Designing a minibinder for a Janibacter RNA methyltransferase

This site on an RNA methyltransferase from Janibacter mixes oily aromatic and methionine side chains with positively charged arginines and a lysine. A binder must cover the nonpolar surface while leaving those charges with either water or a polar partner.

The target sequence is: MAYDEVLARRIRQLLADQPGTTERAMFGGLGFMVEGHLAVAAGSRGALMVRADETDGAHPLLAPMQMRGRTMSGWYETAAGAEIADDVLAELVEMALRRVATLPPKG

The starting binder, 66 residues long, is: PTAEELIEEAAAFNADPAAKLDRRSRRRVMRNMRRFARRNPRADIDDYHVAYDDLVNRELRRMAAR

Predicted structure:
């Protein structure tokens, strides 16, 4: 399944100055790892997958991420085809960066 | 979380690519993920995602070379 390349480019730009960012074309999408932790991913049809704590995950555009009826703890997603404004996307990516910053550094 | 829970999460997150594996290749991925878990008791979920993706892609390449 192809990922939304436009969304991926937008995420890449937001992470341009973030040290330790790598990309992996996996999960049926494009994942962005920050210092060894998966932070966000661009899925198909404009879906964004965001790693966040429960407080941040309550954001109006996010719902708990579901895979085959399984809730993916700590992960949230936007609706497929959702139009995400630039400032909102930046907010959601910052959310993921805050979450990853609380995790132990990978060596 | 248990190693089995971490493997299940990685598999759920990667379901679409793994659907292309035949049954034998899928069993091999799961066997190797359990081996990874035993050899890496301090691995976190991000390590499991990387390992799972690497194993699935390796199996896909092996299948294509048959």
């Amino acid at each position: 399944m192809a990922y939304d390349e436009v969304l991926a480019r937008r995420i890449r730009q937001l992470l341009a100055d973030q040290p330790g960012t790598t990309e992996r074309a996996m999960f049926g999408g494009l994942g962005f790892m920050v210092e060894g932790h998966l932070a966000v991913a661009a899925g198909s049809r404009g879906a964004l997958m965001v790693r966040a704590d429960e407080t941040d995950g309550a954001h109006p555009l996010l719902a708990p991420m579901q895979m085959r009826g399984r809730t993916m703890s700590g992960w949230y997603e936007t609706a497929a085809g959702a139009e995400i404004a630039d400032d909102v996307l930046a907010e959601l990516v910052e959310m993921a960066l805050r979450r990853v910053a609380t995790l132990p550094p990978k060596g | 979380p248990t190693a089995e829970e971490l493997i299940e999460e990685a598999a759920a997150f990667n379901a679409d690519p793994a659907a292309k594996l035949d049954r034998r290749s899928r069993r091999r991925v799961m066997r190797n993920m359990r081996r990874f878990a035993r050899r890496n008791p301090r691995a976190d979920i991000d390590d499991y995602h990387v390992a799972y993706d690497d194993l699935v892609n390796r199996e896909l390449r092996r299948m294509a070379a048959r």

All structures and binding effects here are computed, not measured. The binder's first helix lies against target loops carrying Phe27, Arg68, Arg70 and Met72. Its third helix also meets Phe27 and reaches target strand residues, including Arg24, His37 and Arg51. Each design mutates the parent, meaning the best binder so far, and mutations carry forward only when a design becomes the new parent.

The first design is E5R/E8A. Binder Glu5 grazes target Arg70, and Glu8 forms a salt bridge with it. There is reason to expect that the pair leaves binding about the same, so the parent stays. Arg5 makes no lasting contact and Ala8 only brushes Arg70, suggesting that this bridge is dispensable.

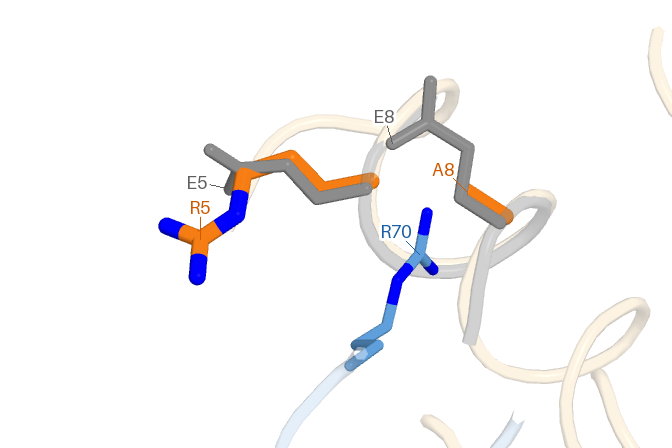
E5R/E8A near target Arg70, with old side chains gray, new ones orange and target residues blue. Each close-up shows one of several predicted models, with close polar atoms joined by dashes; the text counts only contacts that most of the models share.

In N14H/D46Y/D53V, binder Asn14 starts against target Phe27, and Asp53 against target Arg24 and Met26. Binder Asp46 hydrogen-bonds to target His37 and the Leu38 backbone, and pairs with Arg51. So mutated, the binder is predicted to bind far less readily. It cannot be placed reliably, but losing two carboxylates that face arginines is a plausible cause.

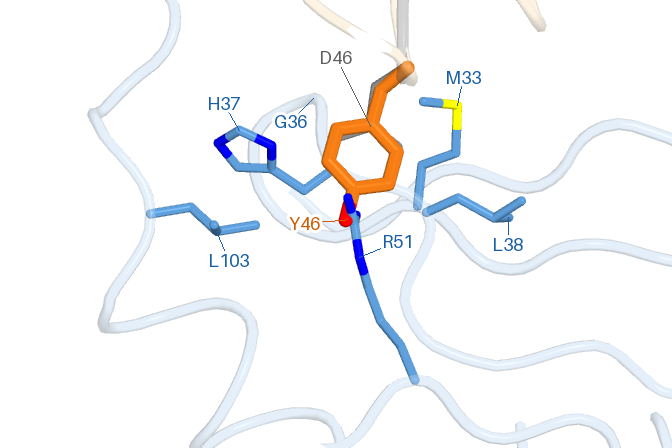
D46Y overlaid on the parent complex, near target His37, Leu38 and Arg51.

E9A/N14A/D16S changes binder Glu9, which skims target Arg70, Met72 and Ser73, along with Asn14 on target Phe27 and Asp16, which has no steady partner. With these mutations, modelled binding appears greatly diminished. No dependable arrangement emerges, and the modest original contacts do not explain so large a loss.

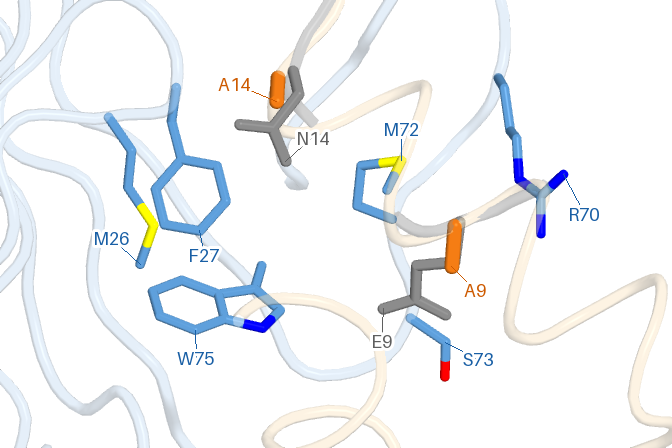
E9A/N14A overlaid on the parent complex, near target Phe27, Arg70 and Met72.

A15E/V50Q replaces small nonpolar side chains resting on target Arg68 and Arg24, respectively. The variant's affinity is estimated to be lower than the parent's, and its placement is uncertain. Arginine has a hydrocarbon stem as well as a charged tip, and longer polar residues may fit poorly against it.

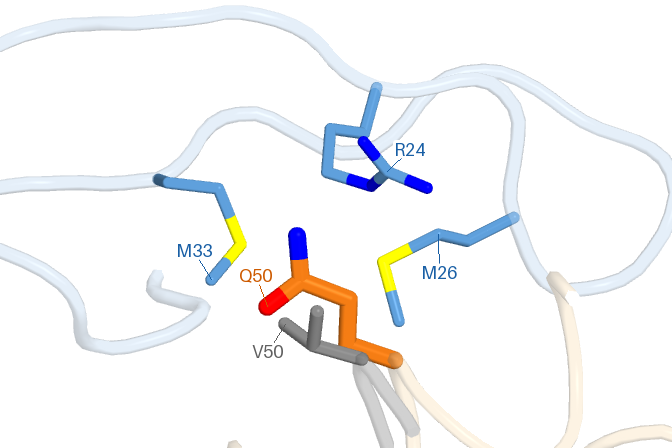
V50Q beside target Arg24, Met26 and Met33.

D44Y/V50W alters the binder's loop residue Asp44, salt-bridged to target Lys106, and Val50, against target Arg24. There is reason to expect much weaker binding. The new contacts cannot be assigned, though the rings may crowd the interface, and tyrosine lacks the charge that complements lysine.

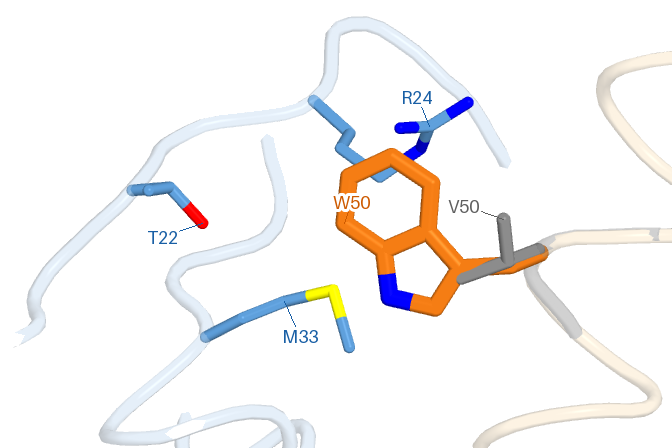
V50W overlaid on the parent complex, near target Thr22, Arg24 and Met33.

N14L/A15E/D44R changes residues touching target Phe27, Arg68 and Lys106, respectively. The binder is now predicted to bind less readily, with no trustworthy bound structure. Arginine in place of aspartate could repel Lys106, although its effect cannot be separated from the others.

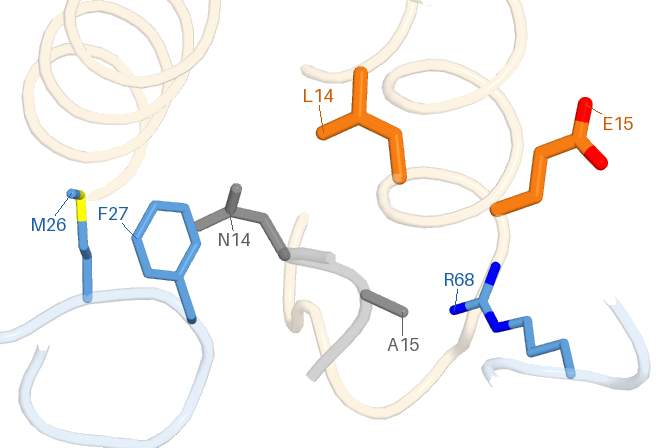
N14L/A15E overlaid on the parent complex, near target Met26, Phe27 and Arg68.

D44E/D46S/D54N replaces aspartates paired with target Lys106, Arg51 and Arg24, in that order. In their new form, computed binding appears sharply diminished. The geometry is unresolved, but Ser46 and Asn54 are neutral, so lost charge pairing is a likely contributor.

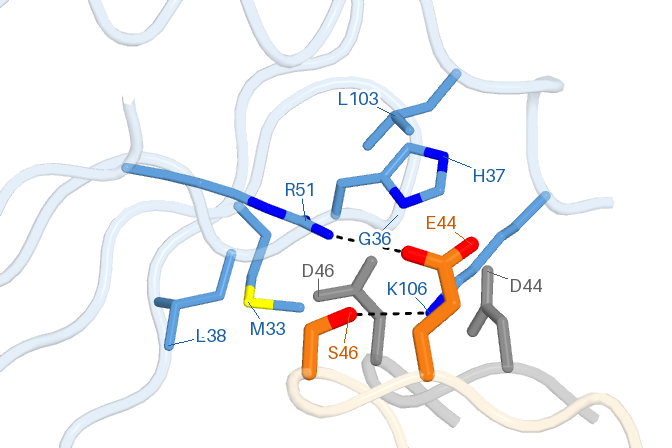
D44E/D46S near target His37, Leu38, Arg51 and Lys106.

In E8K/P17Q, binder Glu8 starts paired with target Arg70, while Pro17 lightly touches target Phe27 and Gly28. Affinity is estimated to be far higher than the parent's, and this design becomes the new parent. Gln17 settles against Phe27 and Gly28, whereas Lys8 only grazes Arg70. Binder Asp16 also gains contact with target Met67, and Asp53 hydrogen-bonds to the target's Phe27 backbone. Replacing rigid proline may let the helix fit this loop more closely, though neither mutation is tested alone.

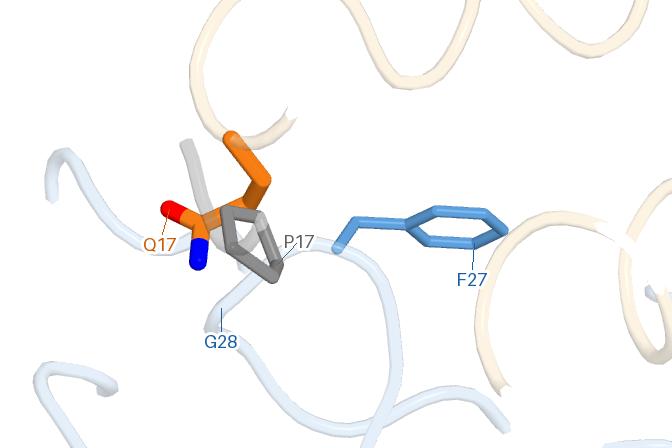
P17Q beside target Phe27 and Gly28.

F13A/A19R changes binder Phe13, nestled among target Phe27, Leu38, Met65, Met72 and Trp75, and Ala19, which brushes target Arg68. The binder is now expected to bind far less readily. It sits differently, with Ala13 just reaching target Phe27 and Gly28 and Arg19 lacking a stable partner. A methyl group probably cannot fill the space the ring leaves.

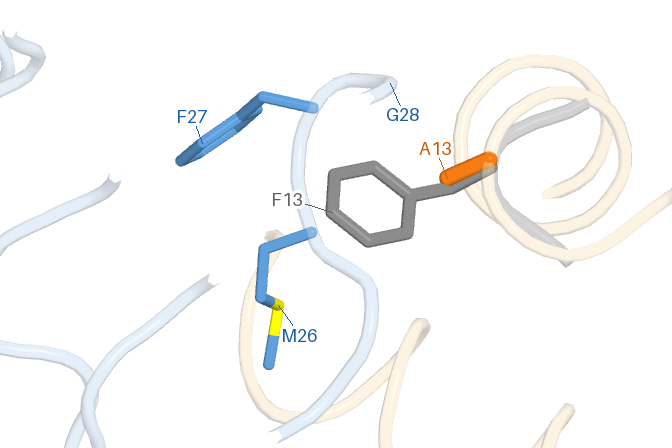
F13A near target Met26, Phe27 and Gly28, with the parent overlaid on the variant.

In A12E/A15R/D53E, binder Ala12 starts against target Arg70 and Met72, Ala15 against target Arg68, and Asp53 against target Met26 and the Phe27 backbone. With these mutations, predicted binding appears greatly diminished. Both glutamates make only glancing contacts, the backbone hydrogen bond disappears, and Arg15 lies close to target Arg68. Repulsion and lost packing probably outweigh a new contact between binder Val50 and target Met33.

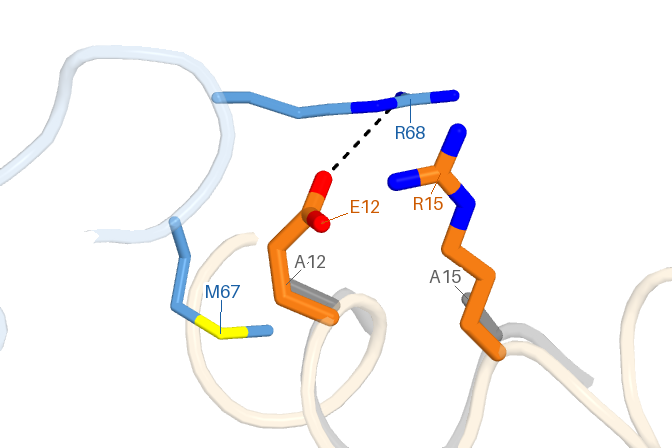
A12E/A15R near target Met67 and Arg68, with the parent overlaid on the variant.

F13V/D46N/H49F alters the ring in the target's nonpolar cluster, the aspartate paired with target Arg51, and binder His49, which leans on target Phe27. Affinity is estimated to be far below the parent's. No reliable complex results, but reduced bulk at position 13 and lost charge at 46 could both contribute.

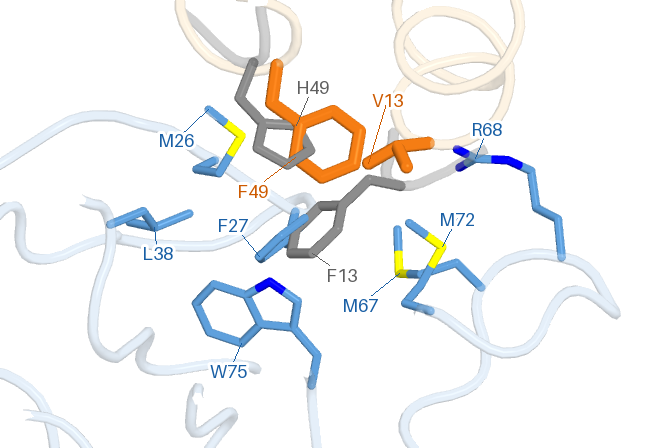
F13V/H49F among target Phe27, Leu38, Met72 and Trp75.

D47N/V50I/D54E changes binder Asp47, salt-bridged to target Lys106, and Val50 and Asp54, which both engage target Arg24. There is reason to expect that these conservative mutations make binding much weaker. The binder's position is uncertain. Perhaps the lost charge matters, or the fit around Arg24 cannot accommodate longer side chains.

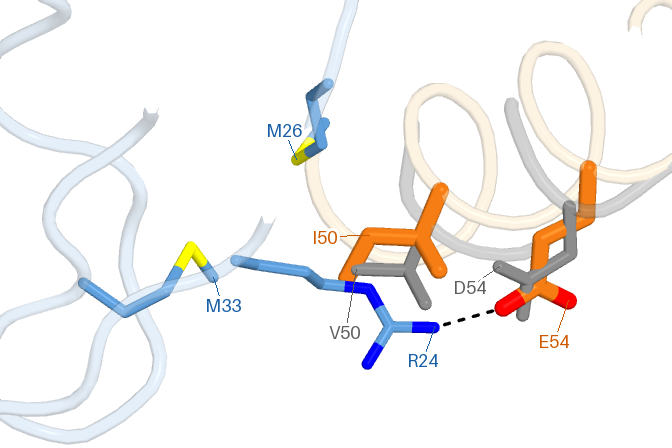
V50I/D54E beside target Arg24, Met26 and Met33.

K8I/F13L/D53M replaces a lysine grazing target Arg70, the ring in the nonpolar cluster, and the aspartate bonded to the target's Phe27 backbone. The binder is now predicted to bind much less readily. Leu13 misses target Leu38 and Trp75, while Met53 rests on target Ala25 and Met26 without that hydrogen bond. New contacts elsewhere with target Met26 and Phe27 apparently do not compensate.

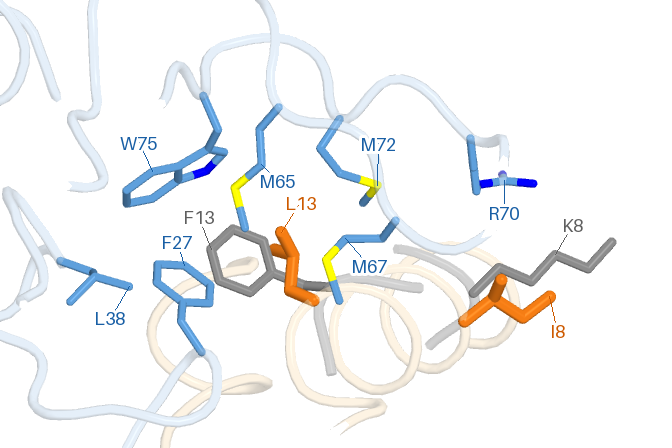
K8I/F13L near target Phe27, Arg70, Met72 and Trp75.

In A12V/N14R, binder Ala12 starts against target Arg70 and Met72, and Asn14 against target Phe27. In the presence of this pair, modelled binding appears strongly diminished. Val12 keeps alanine's partners, but Arg14 merely skims the target, and binder Phe13, Asp16 and Gln17 all lose some contact. The long arginine or the branched valine may disturb how the helix sits.

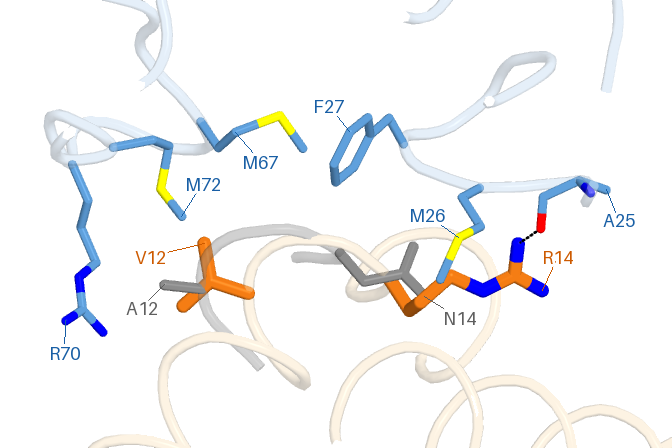
A12V/N14R near target Met26, Phe27, Arg70 and Met72.

F13S/N14Y changes neighbors that both touch target Phe27, with binder Phe13 also reaching the rest of the cluster. The variant's affinity is estimated to be lower than the parent's. The binder shifts: Ser13 has no lasting partner, Tyr14 hydrogen-bonds to the target's Ala25 backbone, and Glu5 pairs with target Arg70. These gains may only partly offset the vacated cluster.

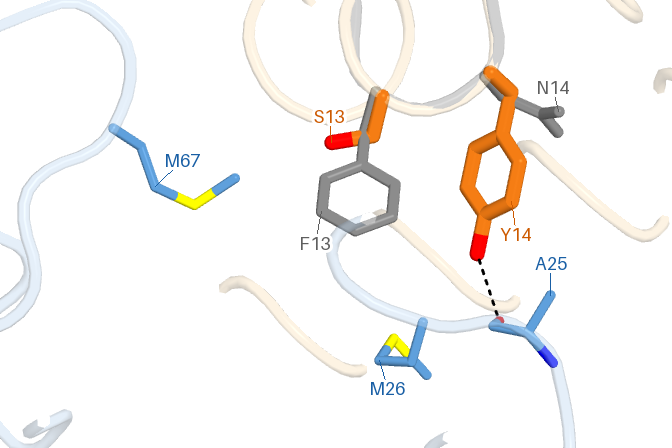
F13S/N14Y near target Ala25, Met26 and Met67, with the parent overlaid on the variant.

E9V/A15S/H49R replaces a glutamate brushing target Met72 and residues resting on target Arg68 and Phe27. There is reason to expect far weaker binding. No convincing placement is found, so it is only a guess that charged Arg49 suits the target's aromatic ring poorly.

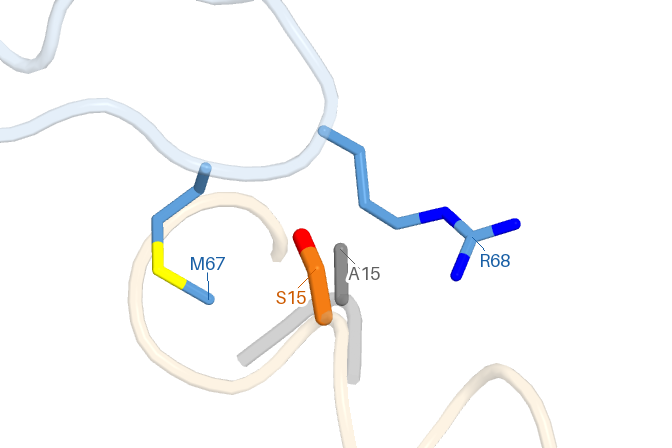
A15S overlaid on the parent complex, near target Met67 and Arg68.

A12L/N14G/H49L changes the alanine against target Arg70 and Met72 and two residues against target Phe27. The binder is now predicted to bind more readily, and becomes the new parent. Leu12 additionally reaches target Arg68, Leu49 keeps the Phe27 contact, and Gly14 nearly gives it up. The binder's Ala15 backbone hydrogen-bonds to Arg68 and its Asp53 settles onto Phe27, although some contacts with target Gly28, Leu38 and Met67 lapse. Better nonpolar packing by the leucines may explain the gain, but no mutation can be credited alone.

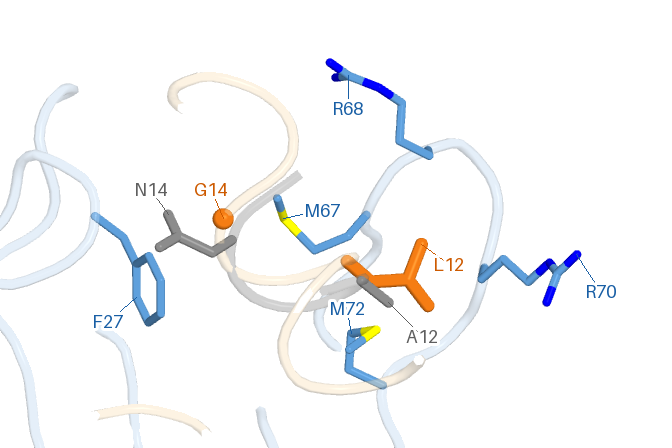
A12L/N14G near target Phe27, Arg68, Arg70 and Met72.

Q17N/L49Q/D54Y alters two residues lying on target Phe27 and the aspartate paired with target Arg24. With these mutations, computed binding appears greatly diminished. The complex is too uncertain to read, but poorer coverage of the ring and a missing salt bridge are reasonable suspects.

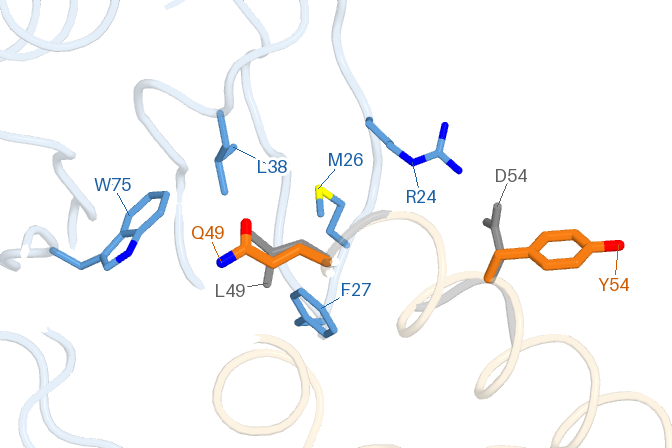
L49Q/D54Y overlaid on the parent complex, near target Arg24, Met26 and Phe27.

In E9M/D46Q/Y52T, binder Glu9 initially grazes target Met72 and Trp75, Asp46 engages target His37, Leu38 and Arg51, and Tyr52 covers target Phe27. Affinity is estimated to be far lower than the parent's. Gln46 hydrogen-bonds to Arg51 and the target backbone but forms no salt bridge, and Thr52 loses contact. Binder Met9 meets Met72, while Leu12 trades target Arg70 and Met72 for Met67. Hydrogen bonds may be a poor substitute for charge here, though the packing changes could matter as much.

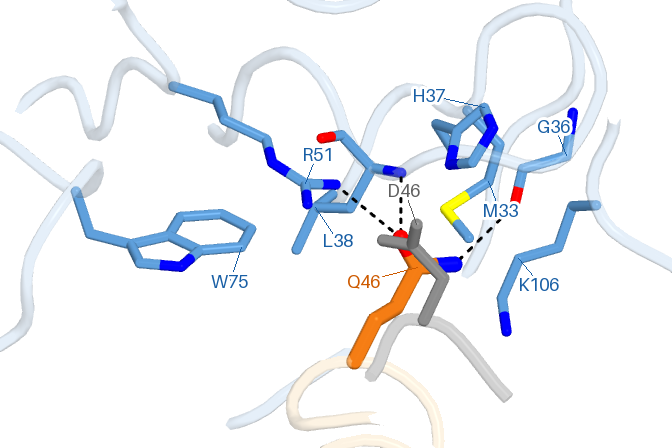
D46Q among target Gly36, His37, Leu38 and Arg51.

The best design overall carries E8K/A12L/N14G/P17Q/H49L and is predicted to bind far more strongly than the start, with a confidently modelled interface. Its sequence is: PTAEELIKEAALFGADQAAKLDRRSRRRVMRNMRRFARRNPRADIDDYLVAYDDLVNRELRRMAAR

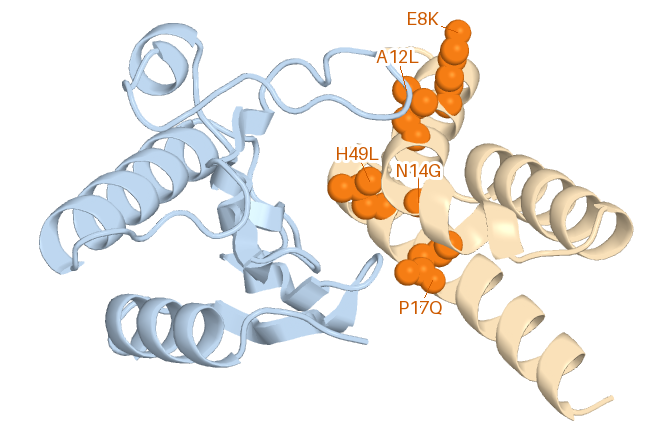
The final complex, with the target pale blue, the binder pale orange and side chains that differ from the start as orange spheres.

The predictions favor a nonpolar center with well-placed acids beside it, although every preference is inferred from combined mutations. On the binder's first helix, they favor Phe13 in the target's aromatic and methionine cluster, leucine at 12 against target Arg68, Arg70 and Met72, and small residues at 14 and 15, specifically glycine and alanine. Binder Gln17, Leu49 and Tyr52 surround target Phe27, while position 8 needs no acid.

On the third helix and the loop before it, the predictions favor aspartates: at 46 for target His37, Leu38 and Arg51, at 44 and 47 for target Lys106, at 53 for the target's Phe27 backbone, and at 54 for target Arg24, beside a compact valine at 50. They argue against shrinking binder Phe13, enlarging Val50, placing a positive charge at 15, and neutralizing or lengthening those aspartates.